Target, a helix-turn-helix domain-containing protein from Actinomycetota: MSANSAAFDHLTGFRWRQGDPSLADAEAQLYDLGVLRSVLEEAVEIAVADARADGVTWARIGDALGVTHQAVIKRYGRGGGR

Starting antibody Fv, numbered sequentially along each chain: VH: QVQLQESGPGLVKPSETLSLTCTVSGGSISRRTAAWGWIRQPPGKGLEWIGSILQGRYKFYNPSLKSRVTISVDTSKNQFSLKMNSMTAADTAVYYCARQELIIDFEEGSYYLDGFDYWGQGTLVTVSS VL: QSALTQPPSVSGAPGQRVAISCTGSSANIGGGYSVHWYQQLPRTAPKLLIYGNSNRPSGVPDRFSGSQSGTSASLVITGLQPEDEADYFCQSYDNSLYRYVFGTGTKVTVL

Predicted complex (target, then binder):
Amino acid sequence: MSANSAAFDHLTGFRWRQGDPSLADAEAQLYDLGVLRSVLEEAVEIAVADARADGVTWARIGDALGVTHQAVIKRYGRGGGR
Amino acid sequence: QVQLQESGPGLVKPSETLSLTCTVSGGSISRRTAAWGWIRQPPGKGLEWIGSILQGRYKFYNPSLKSRVTISVDTSKNQFSLKMNSMTAADTAVYYCARQELIIDFEEGSYYLDGFDYWGQGTLVTVSS
Amino acid sequence: QSALTQPPSVSGAPGQRVAISCTGSSANIGGGYSVHWYQQLPRTAPKLLIYGNSNRPSGVPDRFSGSQSGTSASLVITGLQPEDEADYFCQSYDNSLYRYVFGTGTKVTVL
């Protein structure tokens, strides 16, 4: 009997529909997760930039992302480009 | 909006390597929901997909061409490139660069590349001695 | 043998309806892989006309419509206009060949 959550099963079950069968199942899953992680990272970068443009402090962004404001500044403070 | 433009030599000798570059403007080649592809069309004939690159790193090649094709990205120039080794007369074609969107289907639990929504003008490559 | 087969040509008078078939297999259209359609005017690059079986990009007139059933797809042009004279290609993914495949192409002639 499975103990996995529905959210976990949903994310780890995402599959590349246009597959190349030359990859082992474990390697293929890493590619799938890598693609999804990259999209999520871009979505977070955009959301942080939008929040900063609206005047949201780094501390409040840190609270929203579950990290310290120093970590947020280190990761995204340089990425704002301005 | 997004515009693509091919550049490279129009004439290649048999057995030599084709090198083409596509310059992207009006959008970033680093966009994580976009893939960048090459398609060719022999004169008076149909279209053949050569390959695509997703997120600057995941490469998908037409298996019949894979052994002699390399696609790469130069993010600093907002460009991607095609190299095709061992050219023959059969490779004479108009070469297009094009973009695909990454689609995530949450209901099905899958993702894939969509159709080619932006195309370059194409560049004729003739293979002749 | 092409994975997607289209009639070589179709024709119609201005204002009429033409339909272009795209016949595939269980490895492509019949496997749930979407069909896209491209219009190629003479000496120009292809232009995306229909994506995801039936969706029109912004700027494509609603007289163009796409559909899919079983292993085949269809592009319909109603109210045929002289500027619709072009080559039309369908496109899908083939899970047996592991590549994107384009149809054999159809020349539409406006009489």
């Amino acid at each position: 009997m499975s103990a996995n959550s529905a959210a976990f099963d949903h994310l780890t079950g995402f599959r590349w529909r246009q597959g190349d069968p030359s990859l082992a199942d474990a390697e293929a899953q890493l590619y799938d997760l890598g693609v999804l992680r990259s999209v999520l990272e871009e979505a977070v970068e955009i959301a942080v930039a939008d929040a900063r443009a609206d005047g949201v402090t780094w501390a409040r962004i840190g609270d929203a992302l579950g990290v310290t404001h120093q970590a947020v500044i280190k990761r995204y403070g340089r990425g704002g480009g301005r | 909006q997004v515009q693509l433009q091919e550049s490279g030599p129009g004439l290649v000798k048999p057995s030599e390597t084709l090198s083409l570059t596509c310059t992207v403007s009006g959008g970033s080649i680093s966009r994580r929901t976009a893939a960048w592809g090459w398609i060719r069309q022999p004169p008076g004939k149909g279209l053949e997909w050569i390959g695509s690159i997703l997120q600057g790193r995941y490469k998908f090649y037409n298996p019949s061409l894979k052994s002699r094709v390399t696609i790469s990205v130069d993010t600093s120039k907002n460009q991607f490139s095609l190299k095709m080794n061992s050219m023959t007369a059969a490779d004479t074609a108009v070469y297009y660069c094009a973009r695909q969107e990454l689609i995530i289907d949450f209901e099905e639990g899958s993702y894939y590349l969509d159709g080619f929504d932006y195309w370059g003008q194409g560049t004729l490559v003739t293979v002749s001695s | 043998q092409s994975a997607l087969t289209q009639p070589p040509s179709v024709s119609g008078a201005p204002g009429q309806r033409v339909a272009i078939s795209c016949t595939g297999s269980s490895a492509n259209i019949g496997g749930g892989y979407s069909v896209h359609w491209y219009q190629q005017l003479p000496r120009t690059a292809p232009k995306l006309l229909i994506y995801g079986n039936s969706n029109r990009p912004s700027g494509v007139p609603d007289r163009f419509s796409g559909s899919q059933s079983g292993t085949s797809a269809s592009l319909v042009i109603t109210g045929l206009q002289p500027e619709d004279e072009a080559d039309y290609f369908c496109q899908s993914y083939d899970n047996s060949l592991y590549r994107y495949v384009f149809g054999t192409g159809t020349k539409v002639t406006v009489l």

All structures and effects on binding were computed, and none was tested experimentally.

## Step 1: VH 111 and 112

VH p.Tyr111Phe and p.Tyr112Trp altered CDR-H3. VH Tyr111 had paired backbones with target Arg15 and Arg17, packed against Arg15, Trp16, Asp32 and Val35, and hydrogen-bonded to Asp32. VH Tyr112 had touched target Arg17 and Gln18.

In the prediction, this mutant looked like a wash, so the starting design remained the reference. VH Phe111 lost the Asp32 bond but reached target Phe14 and Leu36, perhaps an even trade. VH Trp112 kept the same partners.

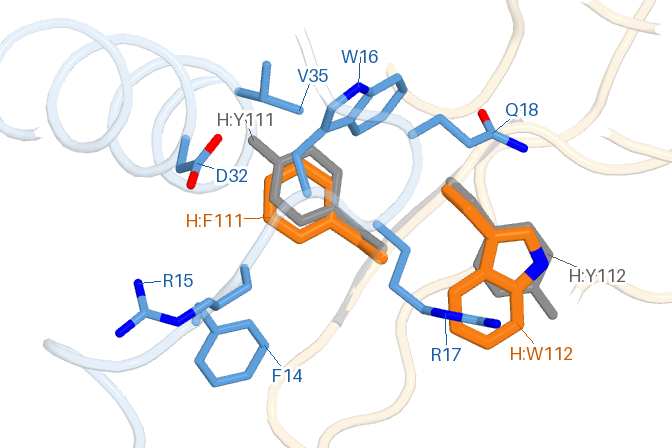
VH p.Tyr111Phe and p.Tyr112Trp (old side chains gray, new orange) beside target Trp16, Arg17 and Asp32 (blue). Only one of the repeated predictions is pictured each time, with dashes for its possible hydrogen bonds; the text counts only contacts that most of the models share.

## Step 2: VH 109, 111 and 112

VH p.Tyr111Phe and p.Tyr112Trp returned with VH p.Gly109Lys, where glycine had paired backbones with target Arg15.

If tested, the variant was expected to come out level with the reference, which stayed. VH Lys109 added contacts with target His10, Gly13 and Phe14, possibly offset by the lost salt bridge between VH Glu108 and target Arg17.

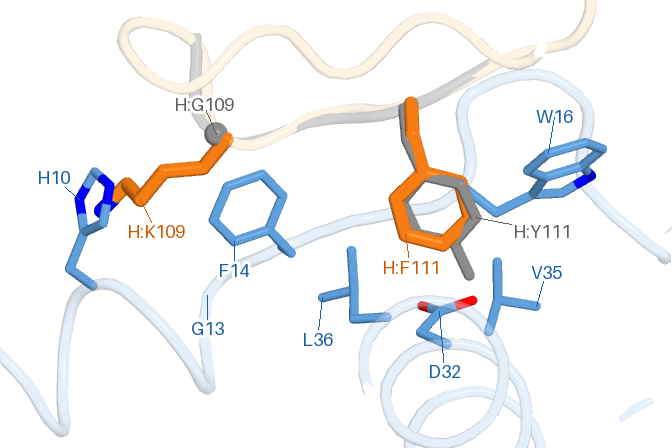
VH p.Tyr111Phe and p.Gly109Lys with target His10, Phe14 and Trp16.

## Step 3: VH 104, 111 and 113

VH p.Ile104Met, p.Tyr111Ile and p.Leu113Lys came together. VH Ile104 had touched target Phe14, while VH Leu113 had rested on target Trp16 and bonded through its backbone to Gln18.

The predicted grip loosened sharply, and the variant was dropped. No reliable pose emerged, though losing the ring at VH 111 and putting charge beside target Trp16 were plausible costs.

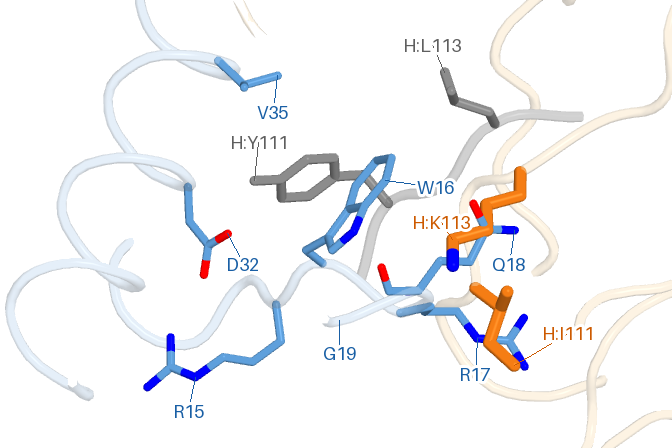
VH p.Tyr111Ile and p.Leu113Lys, laid onto the earlier pose, near target Trp16 and Gln18.

## Step 4: VH 56 and 112, VL 100

VH p.Gly56Asp and p.Tyr112Trp accompanied VL p.Tyr100Phe. VH Gly56 had made no lasting contact, and VL Tyr100 had touched and hydrogen-bonded to target Gln18.

Modeling suggested that the binder retained its affinity, and the reference stood. VH Asp56 found no steady partner, VH Trp112 kept tyrosine's contacts, and VL Phe100 still touched target Gln18, suggesting that its lost hydroxyl mattered little.

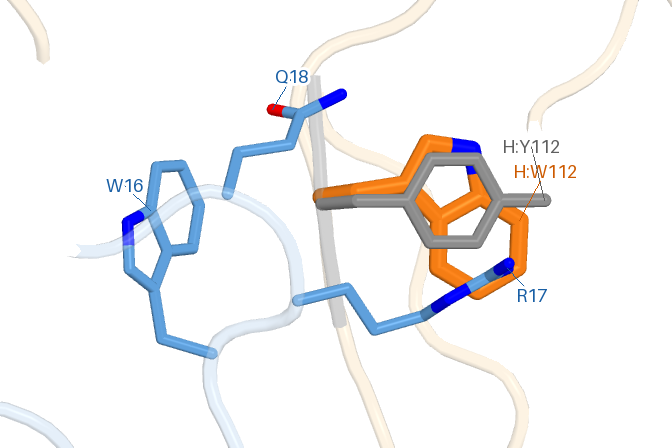
VH p.Tyr112Trp with target Trp16, Arg17 and Gln18.

## Step 5: VH 110 and 112

VH p.Ser110Thr joined VH p.Tyr112Trp. Both old residues had lain against target Arg17.

Carrying these replacements, the binder was predicted to match the reference, and neither was kept. Both new residues touched target Arg17, while VH Glu108 lost its salt bridge there, apparently at little cost.

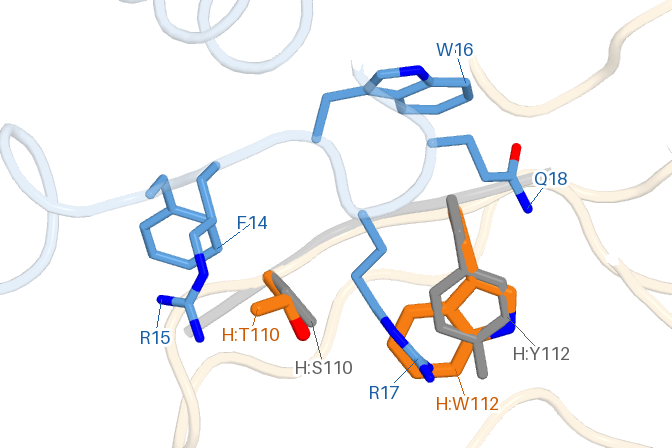
VH p.Tyr112Trp and p.Ser110Thr around target Arg17 and Gln18.

## Step 6: VH 55, 108 and 111

The replacements were VH p.Gln55Phe, p.Glu108Ser and p.Tyr111Leu. VH Gln55 had touched target Val35 and bonded to its backbone, and VH Glu108 had bridged to target Arg17.

The computed verdict was a binder likely looser than the reference, which stayed. The pose was uncertain, leaving the lost ring and the lost polar groups as possible causes.

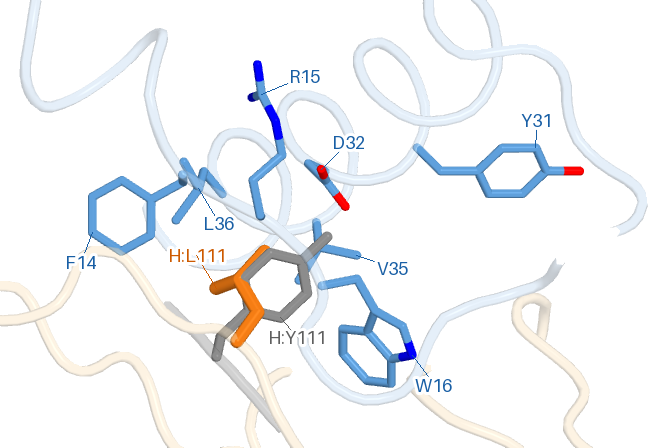
VH p.Tyr111Leu among target Trp16, Asp32 and Val35.

## Step 7: VH 31 and 111, VL 93

VH p.Arg31Asn and p.Tyr111Arg came with VL p.Tyr93Phe. VH Arg31 had grazed target Glu42, and VL Tyr93 had leaned on target Gln18.

Frankly, the modeled mutant looked like a large step backward, and it was discarded. It could not be placed reliably. Arginine may have suited the largely hydrophobic surroundings of VH 111 poorly, despite nearby target Asp32.

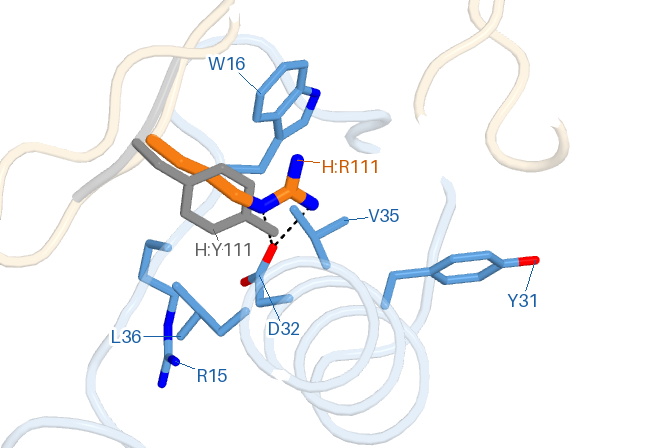
VH p.Tyr111Arg with target Trp16, Asp32 and Leu36.

## Step 8: VH 109 and 110

VH p.Gly109Lys and p.Ser110Asn changed residues that had contacted target Arg15 and Arg17, respectively.

If tested, this pair was expected to come out ahead, and it became the reference. VH Lys109 kept the backbone bond and added packing on target His10 and Phe14, while VH Asn110 stayed against Arg17. VH Arg31 gained a salt bridge to target Glu42 as VH Glu108 lost its own. The extra packing may have helped, but lysine had brought no gain in step 2, so neither replacement earned sole credit.

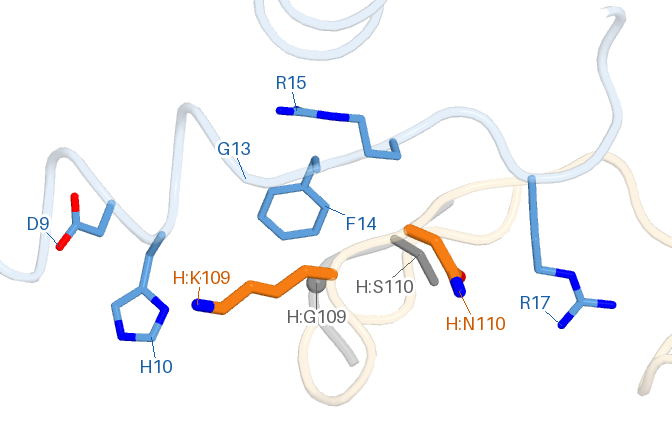
VH p.Gly109Lys and p.Ser110Asn beside target His10, Phe14 and Arg17.

## Step 9: VH 111 to 113

VH p.Tyr111Phe and p.Tyr112Trp were combined with VH p.Leu113Val. The old trio had lined target Arg15 through Gln18, with VH Tyr111 also reaching target Asp32 and Val35.

The predicted grip tightened, and all three replacements entered the reference. VH Phe111 traded the Asp32 bond for contact with target Leu36. VH Val113 kept its backbone bond but left target Trp16, which VH Leu54 and Tyr58 now touched, and VH Leu102 reached target Val35. The smaller valine may have allowed closer seating, since the aromatic pair alone had been neutral, albeit in an earlier background.

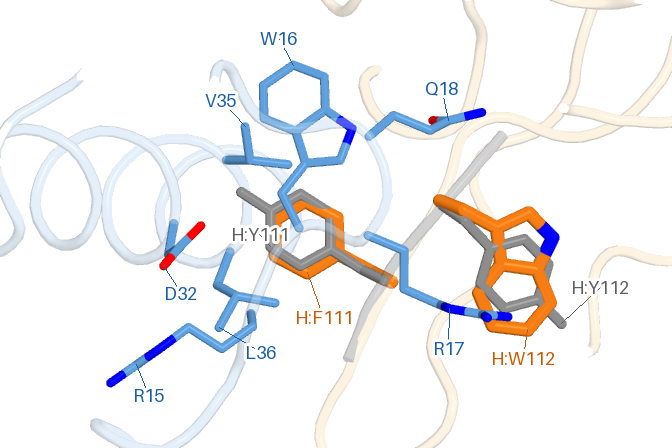
VH p.Tyr111Phe and p.Tyr112Trp with target Trp16, Gln18 and Leu36.

## Step 10: VH 60, VL 33 and 100

VH p.Phe60Met accompanied VL p.Tyr33Trp and p.Tyr100Phe. The old residues had, respectively, touched target Trp16, touched Arg17 and hydrogen-bonded to Gln18.

Modeling suggested that the binder gained affinity, making it the new reference. VH Met60 and VL Trp33 kept their partners and both added target Gln18, which VL Phe100 only brushed. Broader packing around that glutamine plausibly outweighed the lost bond.

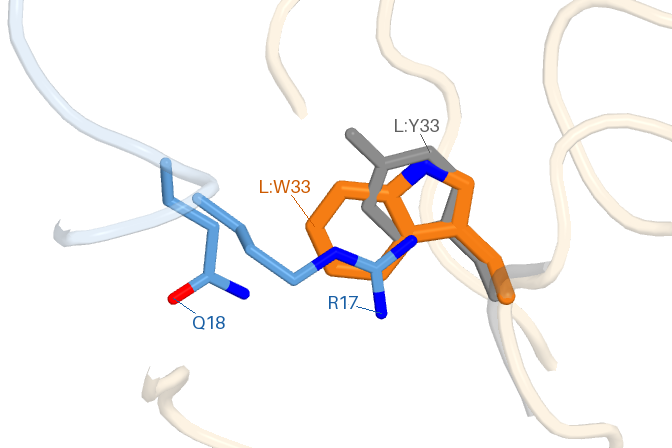
VL p.Tyr33Trp beside target Arg17 and Gln18.

## Step 11: VH 102 and 105, VL 93

VH p.Leu102Val and p.Asp105Phe came with VL p.Tyr93Asn. In that order, the old residues had contacted target Val35, grazed Phe14 and rested on Gln18.

Carrying these, the binder formed a far weaker predicted interaction, and the reference stood. The pose shifted: VH Val102 met target Trp16, VH Phe105 met target Leu36 and Val39, and VL Asn93 had no steady partner. Bonds from VH Arg31 and the VH Arg32 backbone to target Glu42 disappeared, probably contributing to the decline.

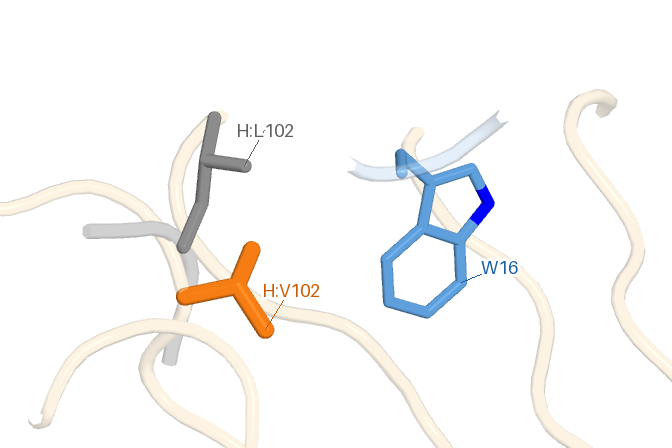
VH p.Leu102Val near target Trp16, with the old binder laid onto the new pose.

## Step 12: VH 31 and 113, VL 31

VH p.Arg31Met and p.Val113Thr joined VL p.Gly31Ile. VH Arg31 had bridged to target Glu42, while the backbones of VH Val113 and VL Gly31 had bonded to target Gln18 and Arg17, respectively.

The calculation marked this binder as likely far looser, and it was dropped. Without a dependable pose, contacts could not explain the result, although lost charge pairing or crowding at the former glycine was conceivable.

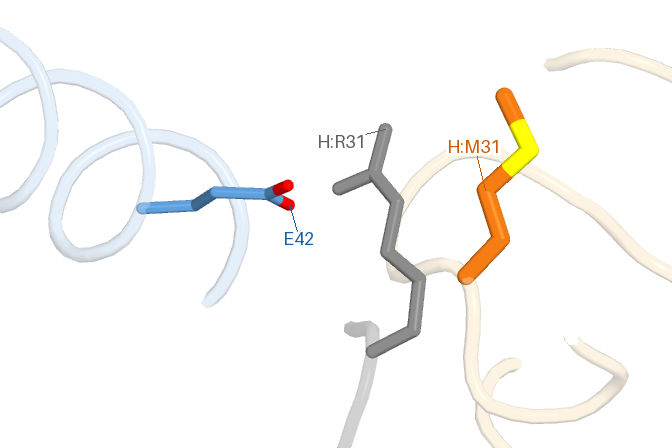
VH p.Arg31Met with target Glu42.

## Step 13: VH 32 and 54, VL 31

The replacements were VH p.Arg32Gly, VH p.Leu54Gly and VL p.Gly31Thr. VH Arg32 had touched target Ser38 and bridged to Glu42 and Glu45. VH Leu54 had covered target Trp16 and Val35, and VL Gly31 had bonded to target Arg17.

In the model, this mutant looked like a major setback, and the reference stayed. VH Gly32 kept only a backbone bond to target Glu42, VH Gly54 and Gln55 lost their contacts, and VL Thr31 merely skimmed target Arg17. Stripping away salt bridges and hydrophobic packing probably contributed.

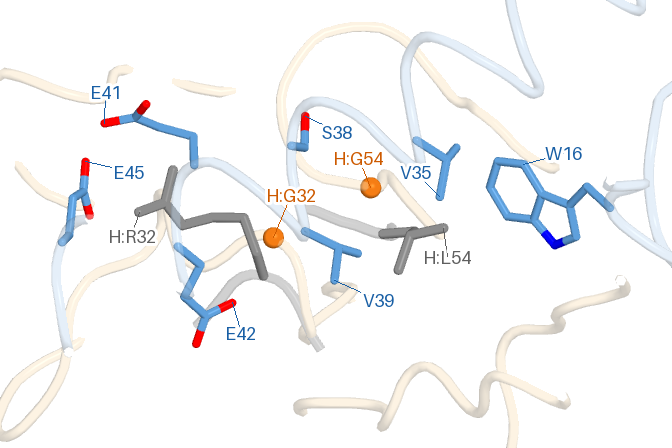
VH p.Arg32Gly and p.Leu54Gly with target Trp16, Val35, Glu42 and Glu45.

## Step 14: VH 102, VL 98

VH p.Leu102Ile and VL p.Tyr98Ile changed residues that had sat against target Val35 and Pro21, respectively.

If tested, the variant was expected to fall behind the reference, so it was not kept. Both isoleucines scarcely reached those partners, and VH Arg31 lost its salt bridge. Their branched shape may have fitted these sites less well.

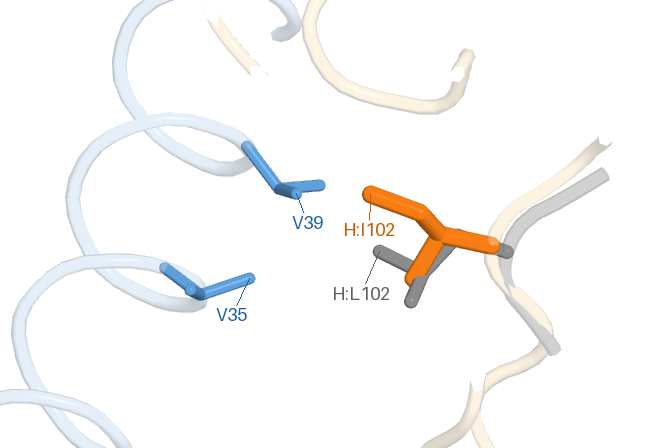
VH p.Leu102Ile near target Val35 and Val39.

## Step 15: VH 31 and 102, VL 32

VH p.Arg31Glu and p.Leu102Phe accompanied VL p.Gly32Asp. The old residues had, respectively, bridged to target Glu42, contacted Val35 and brushed Arg17.

The modeled grip loosened, leaving the reference unchanged. VH Phe102 touched target Val35 and Val39, and the VL Asp32 backbone bonded to target Arg17. However, VH Glu31 lost the bridge and probably repelled target Glu42, while VH Thr33, Ile104 and Phe111 each shed a packing partner.

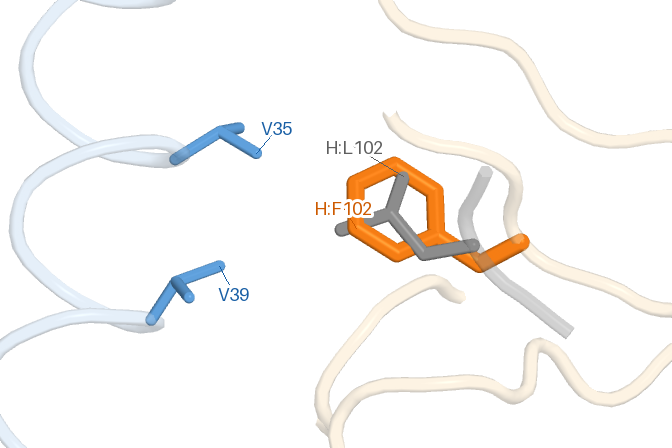
VH p.Leu102Phe near target Val35 and Val39.

## Step 16: VH 102 and 104, VL 100

VH p.Leu102Met and p.Ile104Arg came with VL p.Phe100Leu. These positions had touched target Val35, Phe14 and, faintly, Gln18.

With these replacements, the predicted interaction was far weaker, and the reference stood. No trustworthy pose was found, but a charge beside hydrophobic target Phe14 was one possible cause.

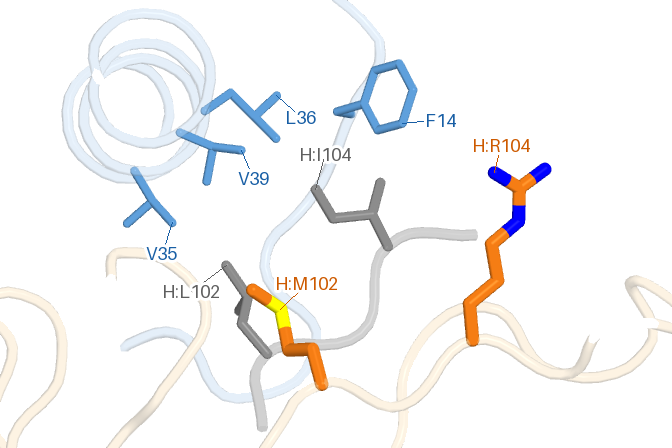
VH p.Leu102Met and p.Ile104Arg, laid onto the earlier pose, near target Phe14 and Val35.

## What the predictions favored

The best design came from step 10: VH: QVQLQESGPGLVKPSETLSLTCTVSGGSISRRTAAWGWIRQPPGKGLEWIGSILQGRYKMYNPSLKSRVTISVDTSKNQFSLKMNSMTAADTAVYYCARQELIIDFEEKNFWVDGFDYWGQGTLVTVSS VL: QSALTQPPSVSGAPGQRVAISCTGSSANIGGGWSVHWYQQLPRTAPKLLIYGNSNRPSGVPDRFSGSQSGTSASLVITGLQPEDEADYFCQSYDNSLYRFVFGTGTKVTVL

It carried VH p.Phe60Met, p.Gly109Lys, p.Ser110Asn, p.Tyr111Phe, p.Tyr112Trp and p.Leu113Val, plus VL p.Tyr33Trp and p.Tyr100Phe. It was predicted to bind far better than the start, with moderate confidence in the interface.

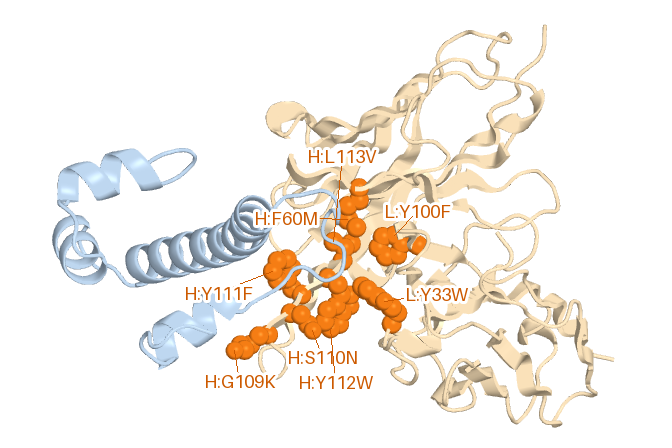
The whole final complex, with the target pale blue, the binder pale orange and changed side chains as orange spheres.

The predictions favored CDR-H3 backbone bonds to target Arg15, Arg17 and Gln18, with tyrosine or phenylalanine at VH 111. They favored hydrophobic cover for target Phe14, Trp16 and Val35 from VH 54, 58, 60, 102, 104 and 106, and aromatics at VH 112, VL 33 and VL 93 around target Arg17 and Gln18. Arginines at VH 31 and 32 complemented the acidic patch of target Glu42 and Glu45. VH Lys109, Asn110 and Val113 were favored within their combinations.

The predictions disfavored variants that removed the ring at VH 111, VL 93 or VL 98, replaced either CDR-H1 arginine or VH Leu102, enlarged VL Gly31, or put positive charge at VH 104 or 113. These replacements always came with others, so each caution remained an inference.